Reading a nanobody interface on a thioredoxin-like protein

The target is a thioredoxin-like fold domain-containing protein from Actinomycetes, possibly one domain of it: MIFRVAERLRPSDDASHLLARPVDPRRDHIAGPVDAPLTMVEYGDYQCDFCLRASGAIDEVRHALGDELRYVWRHAPLEHHHPNAVAAAEASEAAARQGAFFAYGKTLMTDQDRQLPSDIIRRAEELGLDVDQFSDDLASAEVSARVRDDMLDAEAMDITAVPTFYVNGRRLVGPHDAQTLIRQLRATDPRVS

The starting binder is a 124-residue nanobody (VHH): QVKLEESGGGSVQTGGSLRLTCAASGRTFRTYDFGWFRQAPGKEREFVSGIGAIDGDTGYADSVKGRFTISRDNAKNTVDLQMNSLKPEDTAIYYCAAVNYANYGISPRSYDYWGQGTQVTVSS

A model of the two together, with the target as the first chain:
Amino acid sequence: MIFRVAERLRPSDDASHLLARPVDPRRDHIAGPVDAPLTMVEYGDYQCDFCLRASGAIDEVRHALGDELRYVWRHAPLEHHHPNAVAAAEASEAAARQGAFFAYGKTLMTDQDRQLPSDIIRRAEELGLDVDQFSDDLASAEVSARVRDDMLDAEAMDITAVPTFYVNGRRLVGPHDAQTLIRQLRATDPRVS
Amino acid sequence: QVKLEESGGGSVQTGGSLRLTCAASGRTFRTYDFGWFRQAPGKEREFVSGIGAIDGDTGYADSVKGRFTISRDNAKNTVDLQMNSLKPEDTAIYYCAAVNYANYGISPRSYDYWGQGTQVTVSS
């Protein structure tokens, strides 16, 4: 019976354990030096309360590791649970075209009750963005495709809950408090492995 | 993009106070995180204080905690550093820096925009 040989050639049940798409500075939104040795990728949803709760831990990790860390946000909006999450992700991509990806995303996170379509435009205005350009980018096929590309990436890795963290390319299992994230980032440092 | 200009530097005796101001030009001031850095002669540029966009989260280097206070004014497009109980080791060129990461960074490499600096001299 050759079943056991075929099973060893199949992708494992933990195929989501490894980050499928490497961080790409030409595409990804990176906080920190693009060549930092340590990498933390978050797949997140701007309407997710757990993602809001994680943001404090993320800030602490970024401060503790300084220029040794690059942090990346990728979109995994859970549209069945969060009806405005896709639109929020698209708005952050439109803001990114004016250099405000992380600032716009933080306004979405810290005020999750204001993610209706009218709120999306008002946030851009409040940040001082060019509202006409923002509206054009928000309606563009490029912004929609960019968010959909992240959603397909998340689906391929079987990401069904947010936030999901990848630390130096490996999926974090368990708590994502700052101490745990720092420990895992240092334990998997590619400079010493 | 954004231009930064520091002011308020000068000479003061130990125990004195100074207030530095970083004036930022541009419509998108609210999107920027800001940091104050300093560089003493023969030393590397080091973090002094930072303030985030949006939520205004603040941080301080251990050597200045309790003596320095950072603040921002979104209406005036300024970031201030109030420096109290100054010591000779605070003598340095002070730099304002900005970036769009939704919180301040503690490394000079975390920042994209820099002012020209203002000299602070604290005498014995």
């Amino acid at each position: 019976m050759i079943f056991r040989v075929a099973e060893r050639l199949r992708p494992s049940d933990d195929a989501s354990h490894l980050l499928a798409r490497p961080v790409d500075p030409r595409r990804d939104h990176i906080a920190g030096p693009v060549d930092a040795p340590l990498t933390m990728v978050e797949y997140g949803d701007y309407q997710c309360d757990f993602c809001l709760r994680a943001s404090g831990a993320i800030d602490e990790v970024r401060h503790a590791l300084g220029d040794e860390l690059r942090y990346v946000w990728r979109h995994a909006p859970l549209e069945h649970h969060h009806p405005n999450a896709v639109a929020a992700a698209e708005a952050s991509e439109a803001a990114a075209r004016q250099g405000a990806f992380f600032a716009y995303g933080k306004t979405l996170m810290t005020d999750q009750d204001r993610q209706l379509p009218s709120d999306i435009i008002r946030r851009a205005e409040e940040l001082g963005l060019d509202v006409d350009q923002f509206s054009d980018d928000l309606a563009s096929a490029e912004v929609s495709a960019r968010v959909r590309d992240d959603m397909l990436d998340a689906e391929a890795m079987d990401i069904t809950a947010v936030p999901t963290f990848y630390v130096n390319g490996r999926r974090l299992v368990g708590p994502h408090d700052a101490q745990t994230l720092i420990r895992q980032l240092r334990a998997t440092d590619p400079r010493v492995s | 993009q954004v231009k930064l200009e520091e002011s308020g530097g000068g000479s003061v005796q130990t125990g004195g106070s100074l207030r530095l101001t970083c004036a930022a030009s541009g419509r998108t001031f609210r999107t920027y995180d800001f940091g104050w850095f300093r560089q003493a002669p023969g030393k590397e540029r080091e973090f002094v204080s930072g303030i985030g966009a949006i939520d205004g989260d603040t941080g301080y280097a251990d050597s200045v905690k309790g003596r320095f206070t950072i603040s921002r004014d979104n209406a005036k497009n300024t970031v201030d550093l109030q420096m109290n109980s100054l010591k000779p080791e605070d003598t340095a060129i002070y730099y304002c820096a900005a970036v769009n990461y939704a919180n301040y960074g503690i490394s000079p490499r975390s920042y994209d925009y820099w002012g020209q600096g203002t000299q602070v001299t604290v005498s014995s």

Numbering is sequential along each chain. The site spans target helices bearing Asp59, Arg62, His63, Ala103, Lys106 and Leu127, and loops bearing Gly32, Asp35, Asp67 and Gly128. All structures and binding effects here are computed, and only experiments could confirm them. Each candidate makes substitutions in the parent, the best binder so far, and is compared with it.

Y101M, N103Y and Y104T change CDR3, where Tyr101 lies against target Ala31 and Gly32, Asn103 hydrogen-bonds to target Asp59, and Tyr104 rests on target His63. Is predicted binding increased, decreased or unchanged? Greatly decreased. The candidate has no reliable placement on the target, and the three substitutions cannot be judged separately.

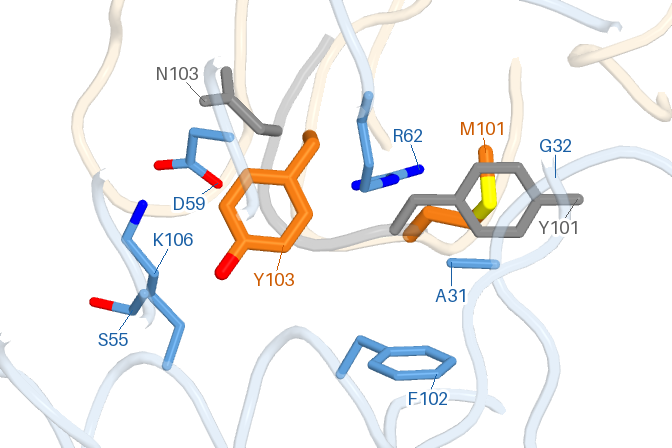
Y101M and N103Y near target Gly32, Asp59 and Arg62, with old side chains gray, new ones orange and target residues blue. Only one of the repeated predictions is pictured each time, with dashes for its possible hydrogen bonds; the text follows the consensus of the predictions, so the two can differ.

I54K replaces a CDR2 isoleucine nestled against target Ala103, Lys106 and Thr107. Gain, loss or no change in predicted binding? A large loss, with no dependable pose. Lysine probably suits this spot poorly because it trades a branched hydrophobic group for a positive charge beside the target's own lysine.

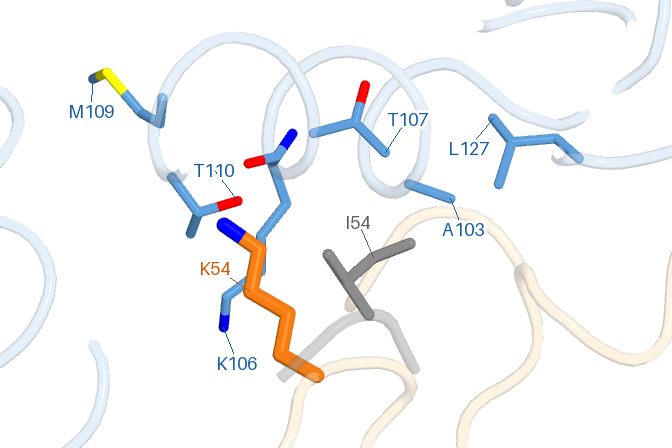
I54K laid onto the parent's pose, near target Ala103, Lys106 and Thr107.

R27F, T28R and R30G alter three CDR1 residues that only graze the target between Glu126 and Leu129. Is modelled binding impaired? Yes, severely, and the binder finds no convincing position. Such light contacts do not explain the loss, though the substitutions together may change the loop's shape.

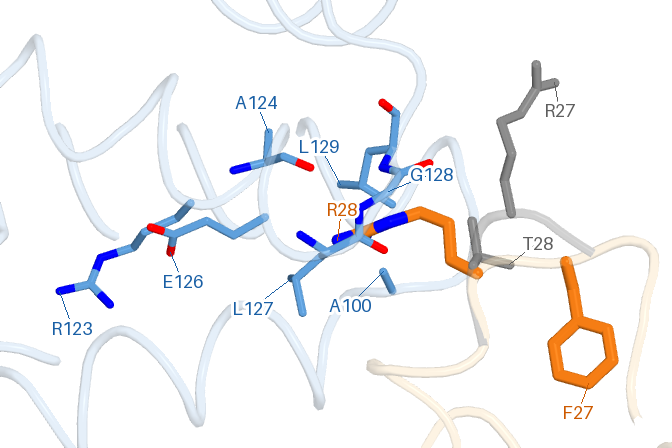
T28R and R27F laid onto the parent's pose, near target Leu127, Gly128 and Leu129.

Y101P, A102I and Y104E affect CDR3 residues whose backbones hydrogen-bond to target Arg62, Lys106 and His63, respectively. Does predicted binding rise, fall or hold? It falls sharply, leaving no trustworthy pose. Proline restricts the backbone, isoleucine adds bulk and glutamate adds charge; any of them could be responsible.

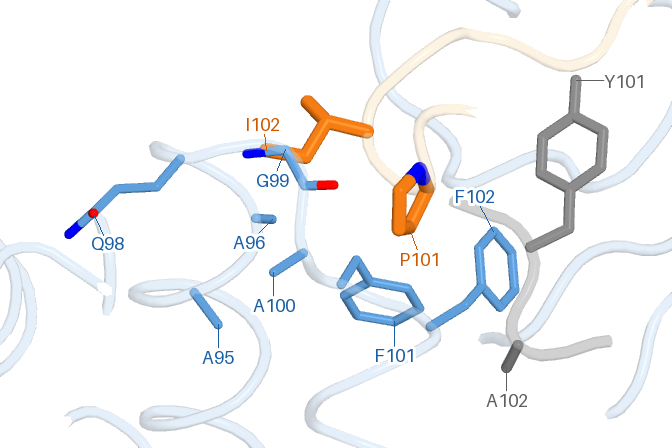
Y101P and A102I laid onto the parent's pose, near target Gly99, Ala100 and Phe102.

A102Y acts alone on the CDR3 alanine that sits against target Phe102 and Lys106. Is the computed result a gain, a loss or no change? A large loss, and the complex cannot be placed with confidence. The likely reason is space: a methyl group fits where the loop runs close to the target, while a ring would push it away.

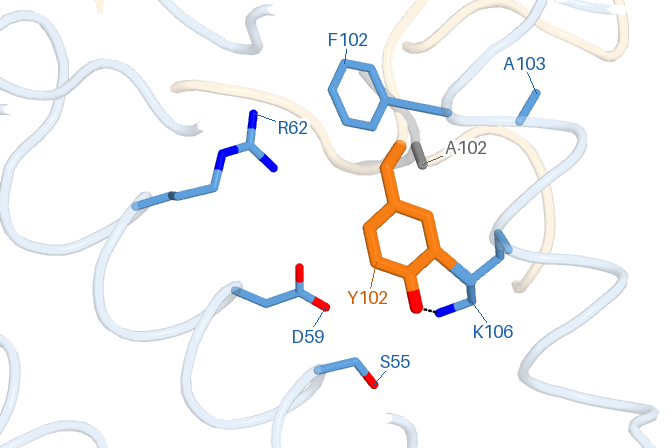
A102Y near target Arg62, Phe102 and Lys106.

Y101G removes the CDR3 ring that covers target Ala31 and Gly32 and hydrogen-bonds to the Gly32 backbone. Is predicted binding impaired? Not at all; it is enhanced, and this candidate becomes the parent. Gly101 only brushes target Phe102 and Ala103. Binder Asn100 now meets target Gly99, while binder Ala102 gains contact with target Tyr71 and loses its packing against Lys106. The contacts do not clearly explain the gain, but dropping the large ring may let the loop settle more comfortably.

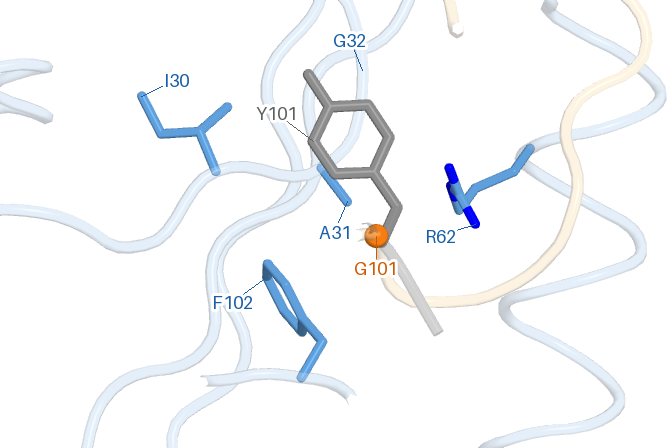
Y101G near target Ala31, Gly32 and Arg62.

R30Y replaces a CDR1 arginine in light contact with target Glu126 and Leu127. Is computed binding increased, decreased or unchanged? Greatly decreased, even though Tyr30 lies more fully against both residues. The contacts do not account for this. One possibility is that a positive charge near the target's glutamate is worth more than the added packing.

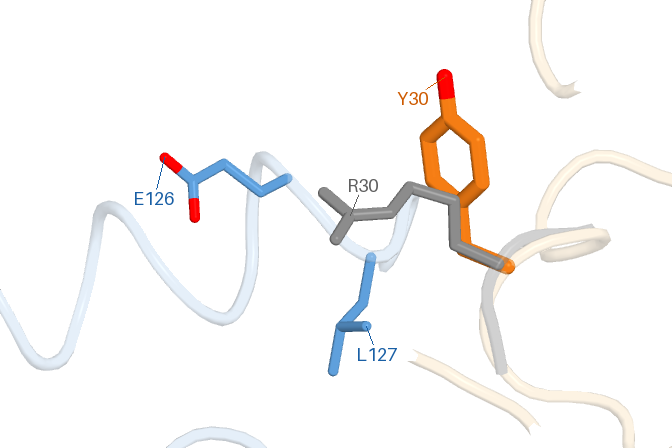
R30Y beside target Glu126 and Leu127.

T31F, G101E and A102V enlarge three residues. Thr31 in CDR1 fits against target Ala100, Ala103 and Leu127, Gly101 skims target Phe102 and Ala103, and Ala102 contacts target Tyr71 and Phe102. Gain, loss or no change in the prediction? A large loss, with no reliable pose. Crowding is plausible, but no single substitution can be blamed.

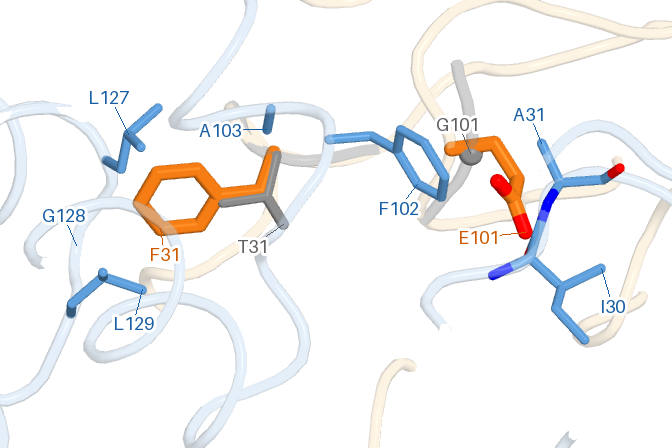
T31F and G101E laid onto the parent's pose, near target Phe102, Ala103 and Leu127.

I54A shortens the CDR2 side chain that rests on target Ala103, Lys106 and Thr107. Is predicted binding impaired? Yes, badly. Ala54 merely grazes target Leu127, and two other contacts disappear: binder Thr31 against target Ala103, and binder Asn103 against target Asp59. Taken with I54K, this suggests that the position needs both nonpolar character and enough bulk to reach the helix.

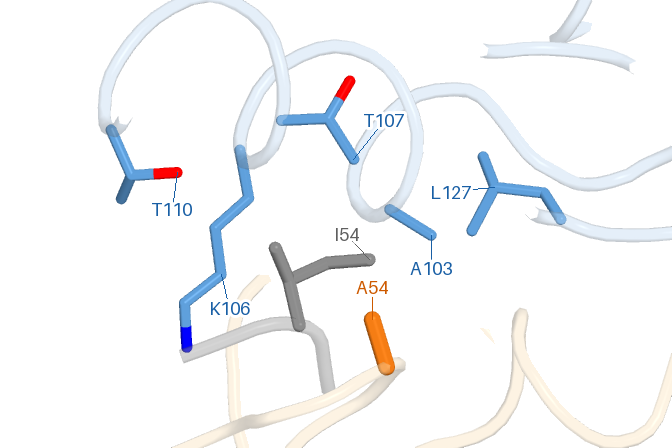
I54A near target Ala103, Lys106, Thr107 and Leu127.

T28S, D55G and S107V touch all three CDRs. Thr28 is just within reach of target Leu127 to Leu129, Asp55 now only brushes target Lys106, and Ser107 hydrogen-bonds to target Asp67. Does modelled binding rise, fall or hold? It falls steeply. Ser28 bonds to the target's Gly128 backbone as binder Arg27 loses that bond. Gly55 makes no lasting contact, though binder Asp57 forms a salt bridge with target Lys106. Val107 lies against target Gly66 and Asp67 without a hydrogen bond. Losing that bond may contribute, but the effects are entangled.

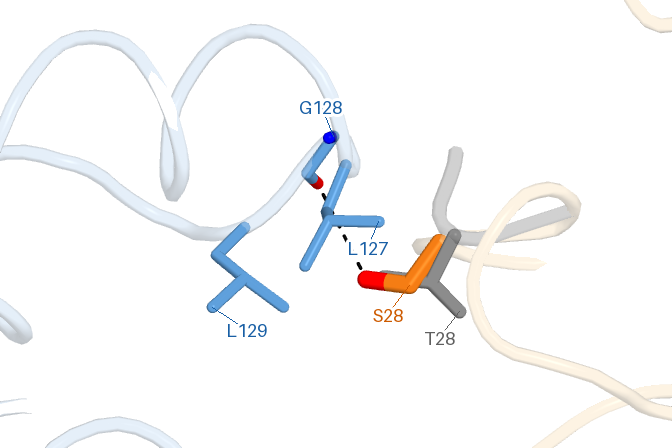
T28S near target Leu127, Gly128 and Leu129.

N100A trims the CDR3 asparagine that touches target Gly99. Is a gain, a loss or no change expected? A large loss, and no dependable pose remains. One small contact hardly explains so much, so the asparagine's amide may also help hold the loop in shape.

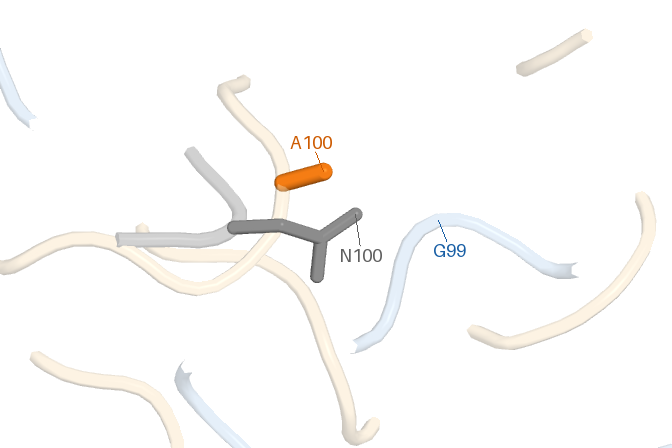
N100A beside target Gly99.

N103L replaces the CDR3 asparagine that hydrogen-bonds to target Asp59 and leans against it. Is computed binding impaired? No, it is enhanced, and the substitution is carried forward. Leu103 spreads across target Asp59, Arg62 and His63. Binder Gly101 gains a backbone bond to target Arg62, and binder Asp55 and Ala102 close in on target Lys106. The contacts with target Gly99 and Tyr71 go, as does a close approach of like charges, binder Asp57 and target Asp59. Even charged side chains have nonpolar stems, and covering these probably outweighs one exposed hydrogen bond.

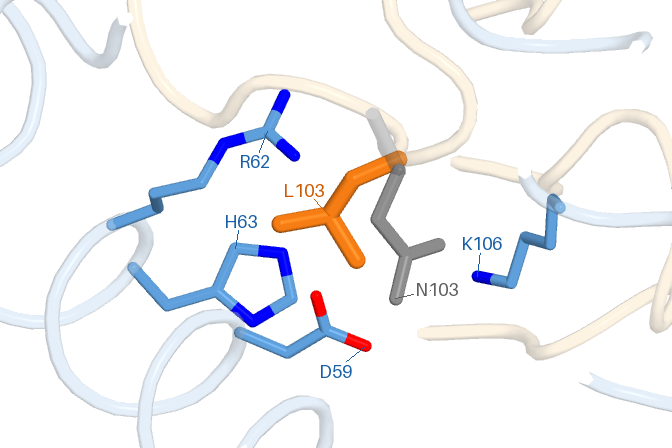
N103L near target Asp59, Arg62 and His63.

S107L exchanges the CDR3 serine that hydrogen-bonds to target Asp67. Is predicted binding increased, decreased or unchanged? Decreased. Leu107 rests on target Gly66 and Asp67 but, like valine earlier, cannot make the bond. Binder Asp55 also comes close to the like-charged target Asp59. This loop aspartate seems better served by a small hydroxyl than by hydrophobic cover.

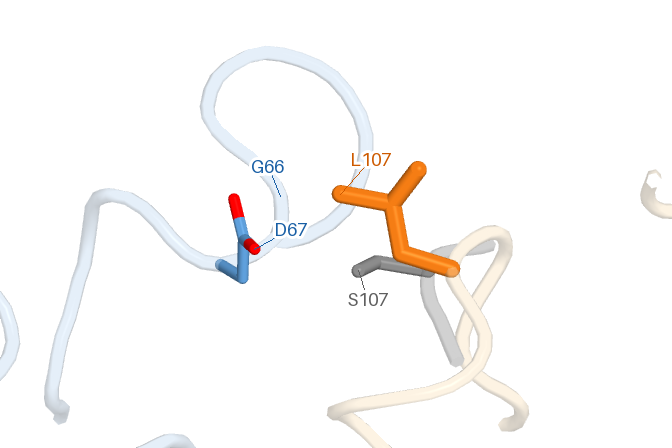
S107L beside target Gly66 and Asp67.

D55Y, Y104R and S107R replace Asp55, salt-bridged to target Lys106, Tyr104, lying on target His63, and Ser107, bonded to target Asp67. Gain, loss or no change in modelled binding? A large loss, with no credible placement. Arginine might seem a natural partner for the target's aspartate, but any benefit is hidden in a candidate that also gives up a salt bridge and an aromatic contact.

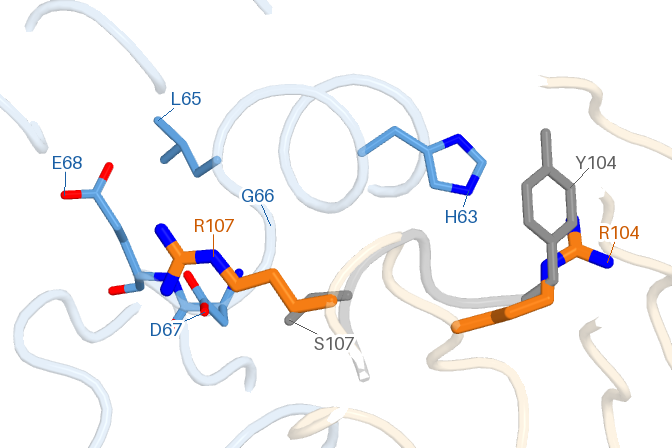
Y104R and S107R laid onto the parent's pose, near target His63, Gly66 and Asp67.

T28A, T31V and G101H change CDR1 and CDR3. Thr28 contacts target Leu129, Thr31 sits against target Ala100, Ala103 and Leu127, and Gly101 bonds through its backbone to target Arg62. Is predicted binding impaired? No, it improves, and all three substitutions pass to the new parent. Ala28 touches the target only lightly, while Val31 keeps threonine's partners, offering that nonpolar patch a methyl in place of a hydroxyl. His101 keeps the Arg62 bond, covers target Ala31 and Gly32, and hydrogen-bonds to the backbones of target Ile30 and Gly32. Binder Asn100 gains a bond to the target's Gly99 backbone, though binder Asp55 nears target Asp59. Histidine may fit where the larger tyrosine was awkward, but the credit belongs to the set.

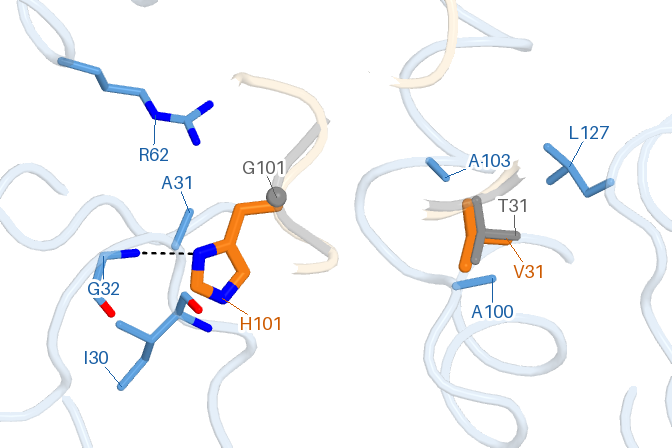
T31V and G101H near target Ile30, Gly32, Ala103 and Leu127.

N100Y, A102W and L103E alter the middle of CDR3. Asn100 bonds to target Gly99, Ala102 fits against target Phe102 and Lys106, and Leu103 covers target Asp59, Arg62 and His63. Does computed binding rise, fall or hold? It falls sharply, without a reliable pose. Tryptophan probably crowds the space as tyrosine seemed to, and glutamate brings a like charge toward target Asp59, though neither is tested alone.

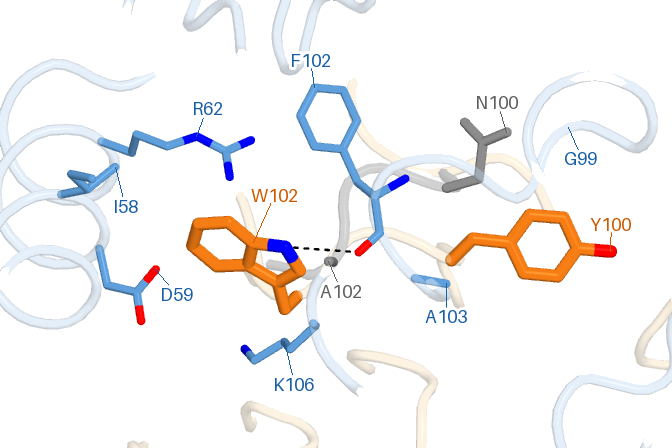
A102W and N100Y near target Gly99, Phe102 and Lys106.

R109Y replaces the CDR3 arginine that forms salt bridges with target Asp35 and Asp67. Gain, loss or no change in predicted binding? A large loss. The binder shifts its pose, and Tyr109 lands against target His63. A neutral ring cannot pair with two carboxylates, so the arginine probably anchors this edge of the interface.

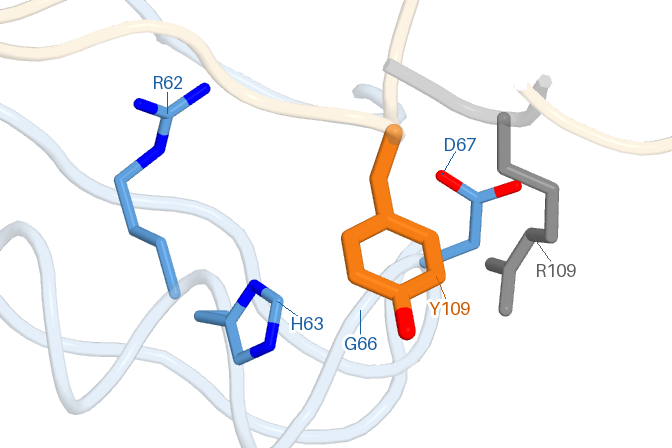
R109Y near target His63 and Asp67, with the parent laid onto the new pose.

I54D, L103T and Y104W change Ile54, against target Ala103, Lys106 and Thr107, Leu103, across target Asp59, Arg62 and His63, and Tyr104, on target His63. Is modelled binding impaired? Yes, severely, and no convincing pose emerges. Losing hydrophobic bulk at binder position 54 would fit the earlier results there, but the other substitutions may share the blame.

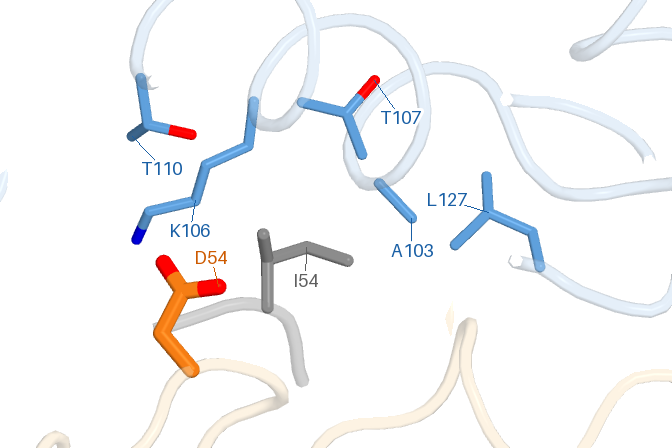
I54D laid onto the parent's pose, near target Ala103, Lys106 and Thr107.

The best design overall carries T28A, T31V, Y101H and N103L. It is predicted to bind far better than the starting nanobody, and its interface is modelled with confidence: QVKLEESGGGSVQTGGSLRLTCAASGRAFRVYDFGWFRQAPGKEREFVSGIGAIDGDTGYADSVKGRFTISRDNAKNTVDLQMNSLKPEDTAIYYCAAVNHALYGISPRSYDYWGQGTQVTVSS

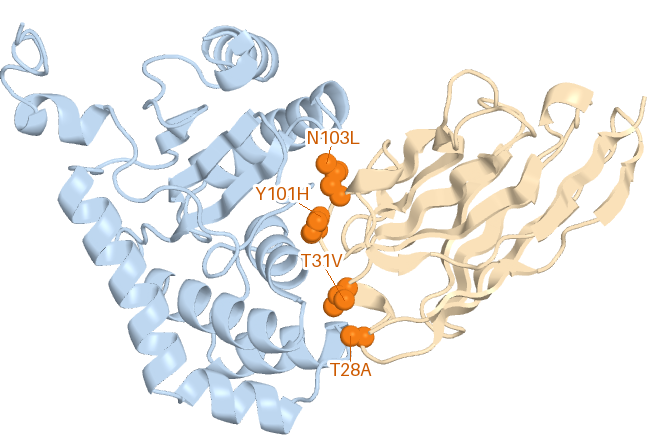
The whole final complex, with the target pale blue, the binder pale orange and side chains that differ from the start as orange spheres.

The predictions favor nonpolar side chains of moderate size against this target's helices: binder Ile54 on target Ala103, Lys106 and Thr107, and binder Leu103 across target Asp59, Arg62 and His63. Binder position 102 appears to need something as small as alanine. At binder position 101, glycine is favored over tyrosine, and histidine, reaching the target's loop backbone, does well in company with Val31 and Ala28.

Around this core, the predictions favor keeping the binder's polar residues: Arg109 for target Asp35 and Asp67, Ser107 for target Asp67, Asn100 by target Gly99, and Arg30 by target Glu126. Binder Asp55 and Tyr104 pair with target Lys106 and His63, though neither is tested alone. They disfavor charge or a shortened side chain at binder position 54, bulk at 102, and hydrophobic or aromatic replacements for the residues that meet the target's acidic loops.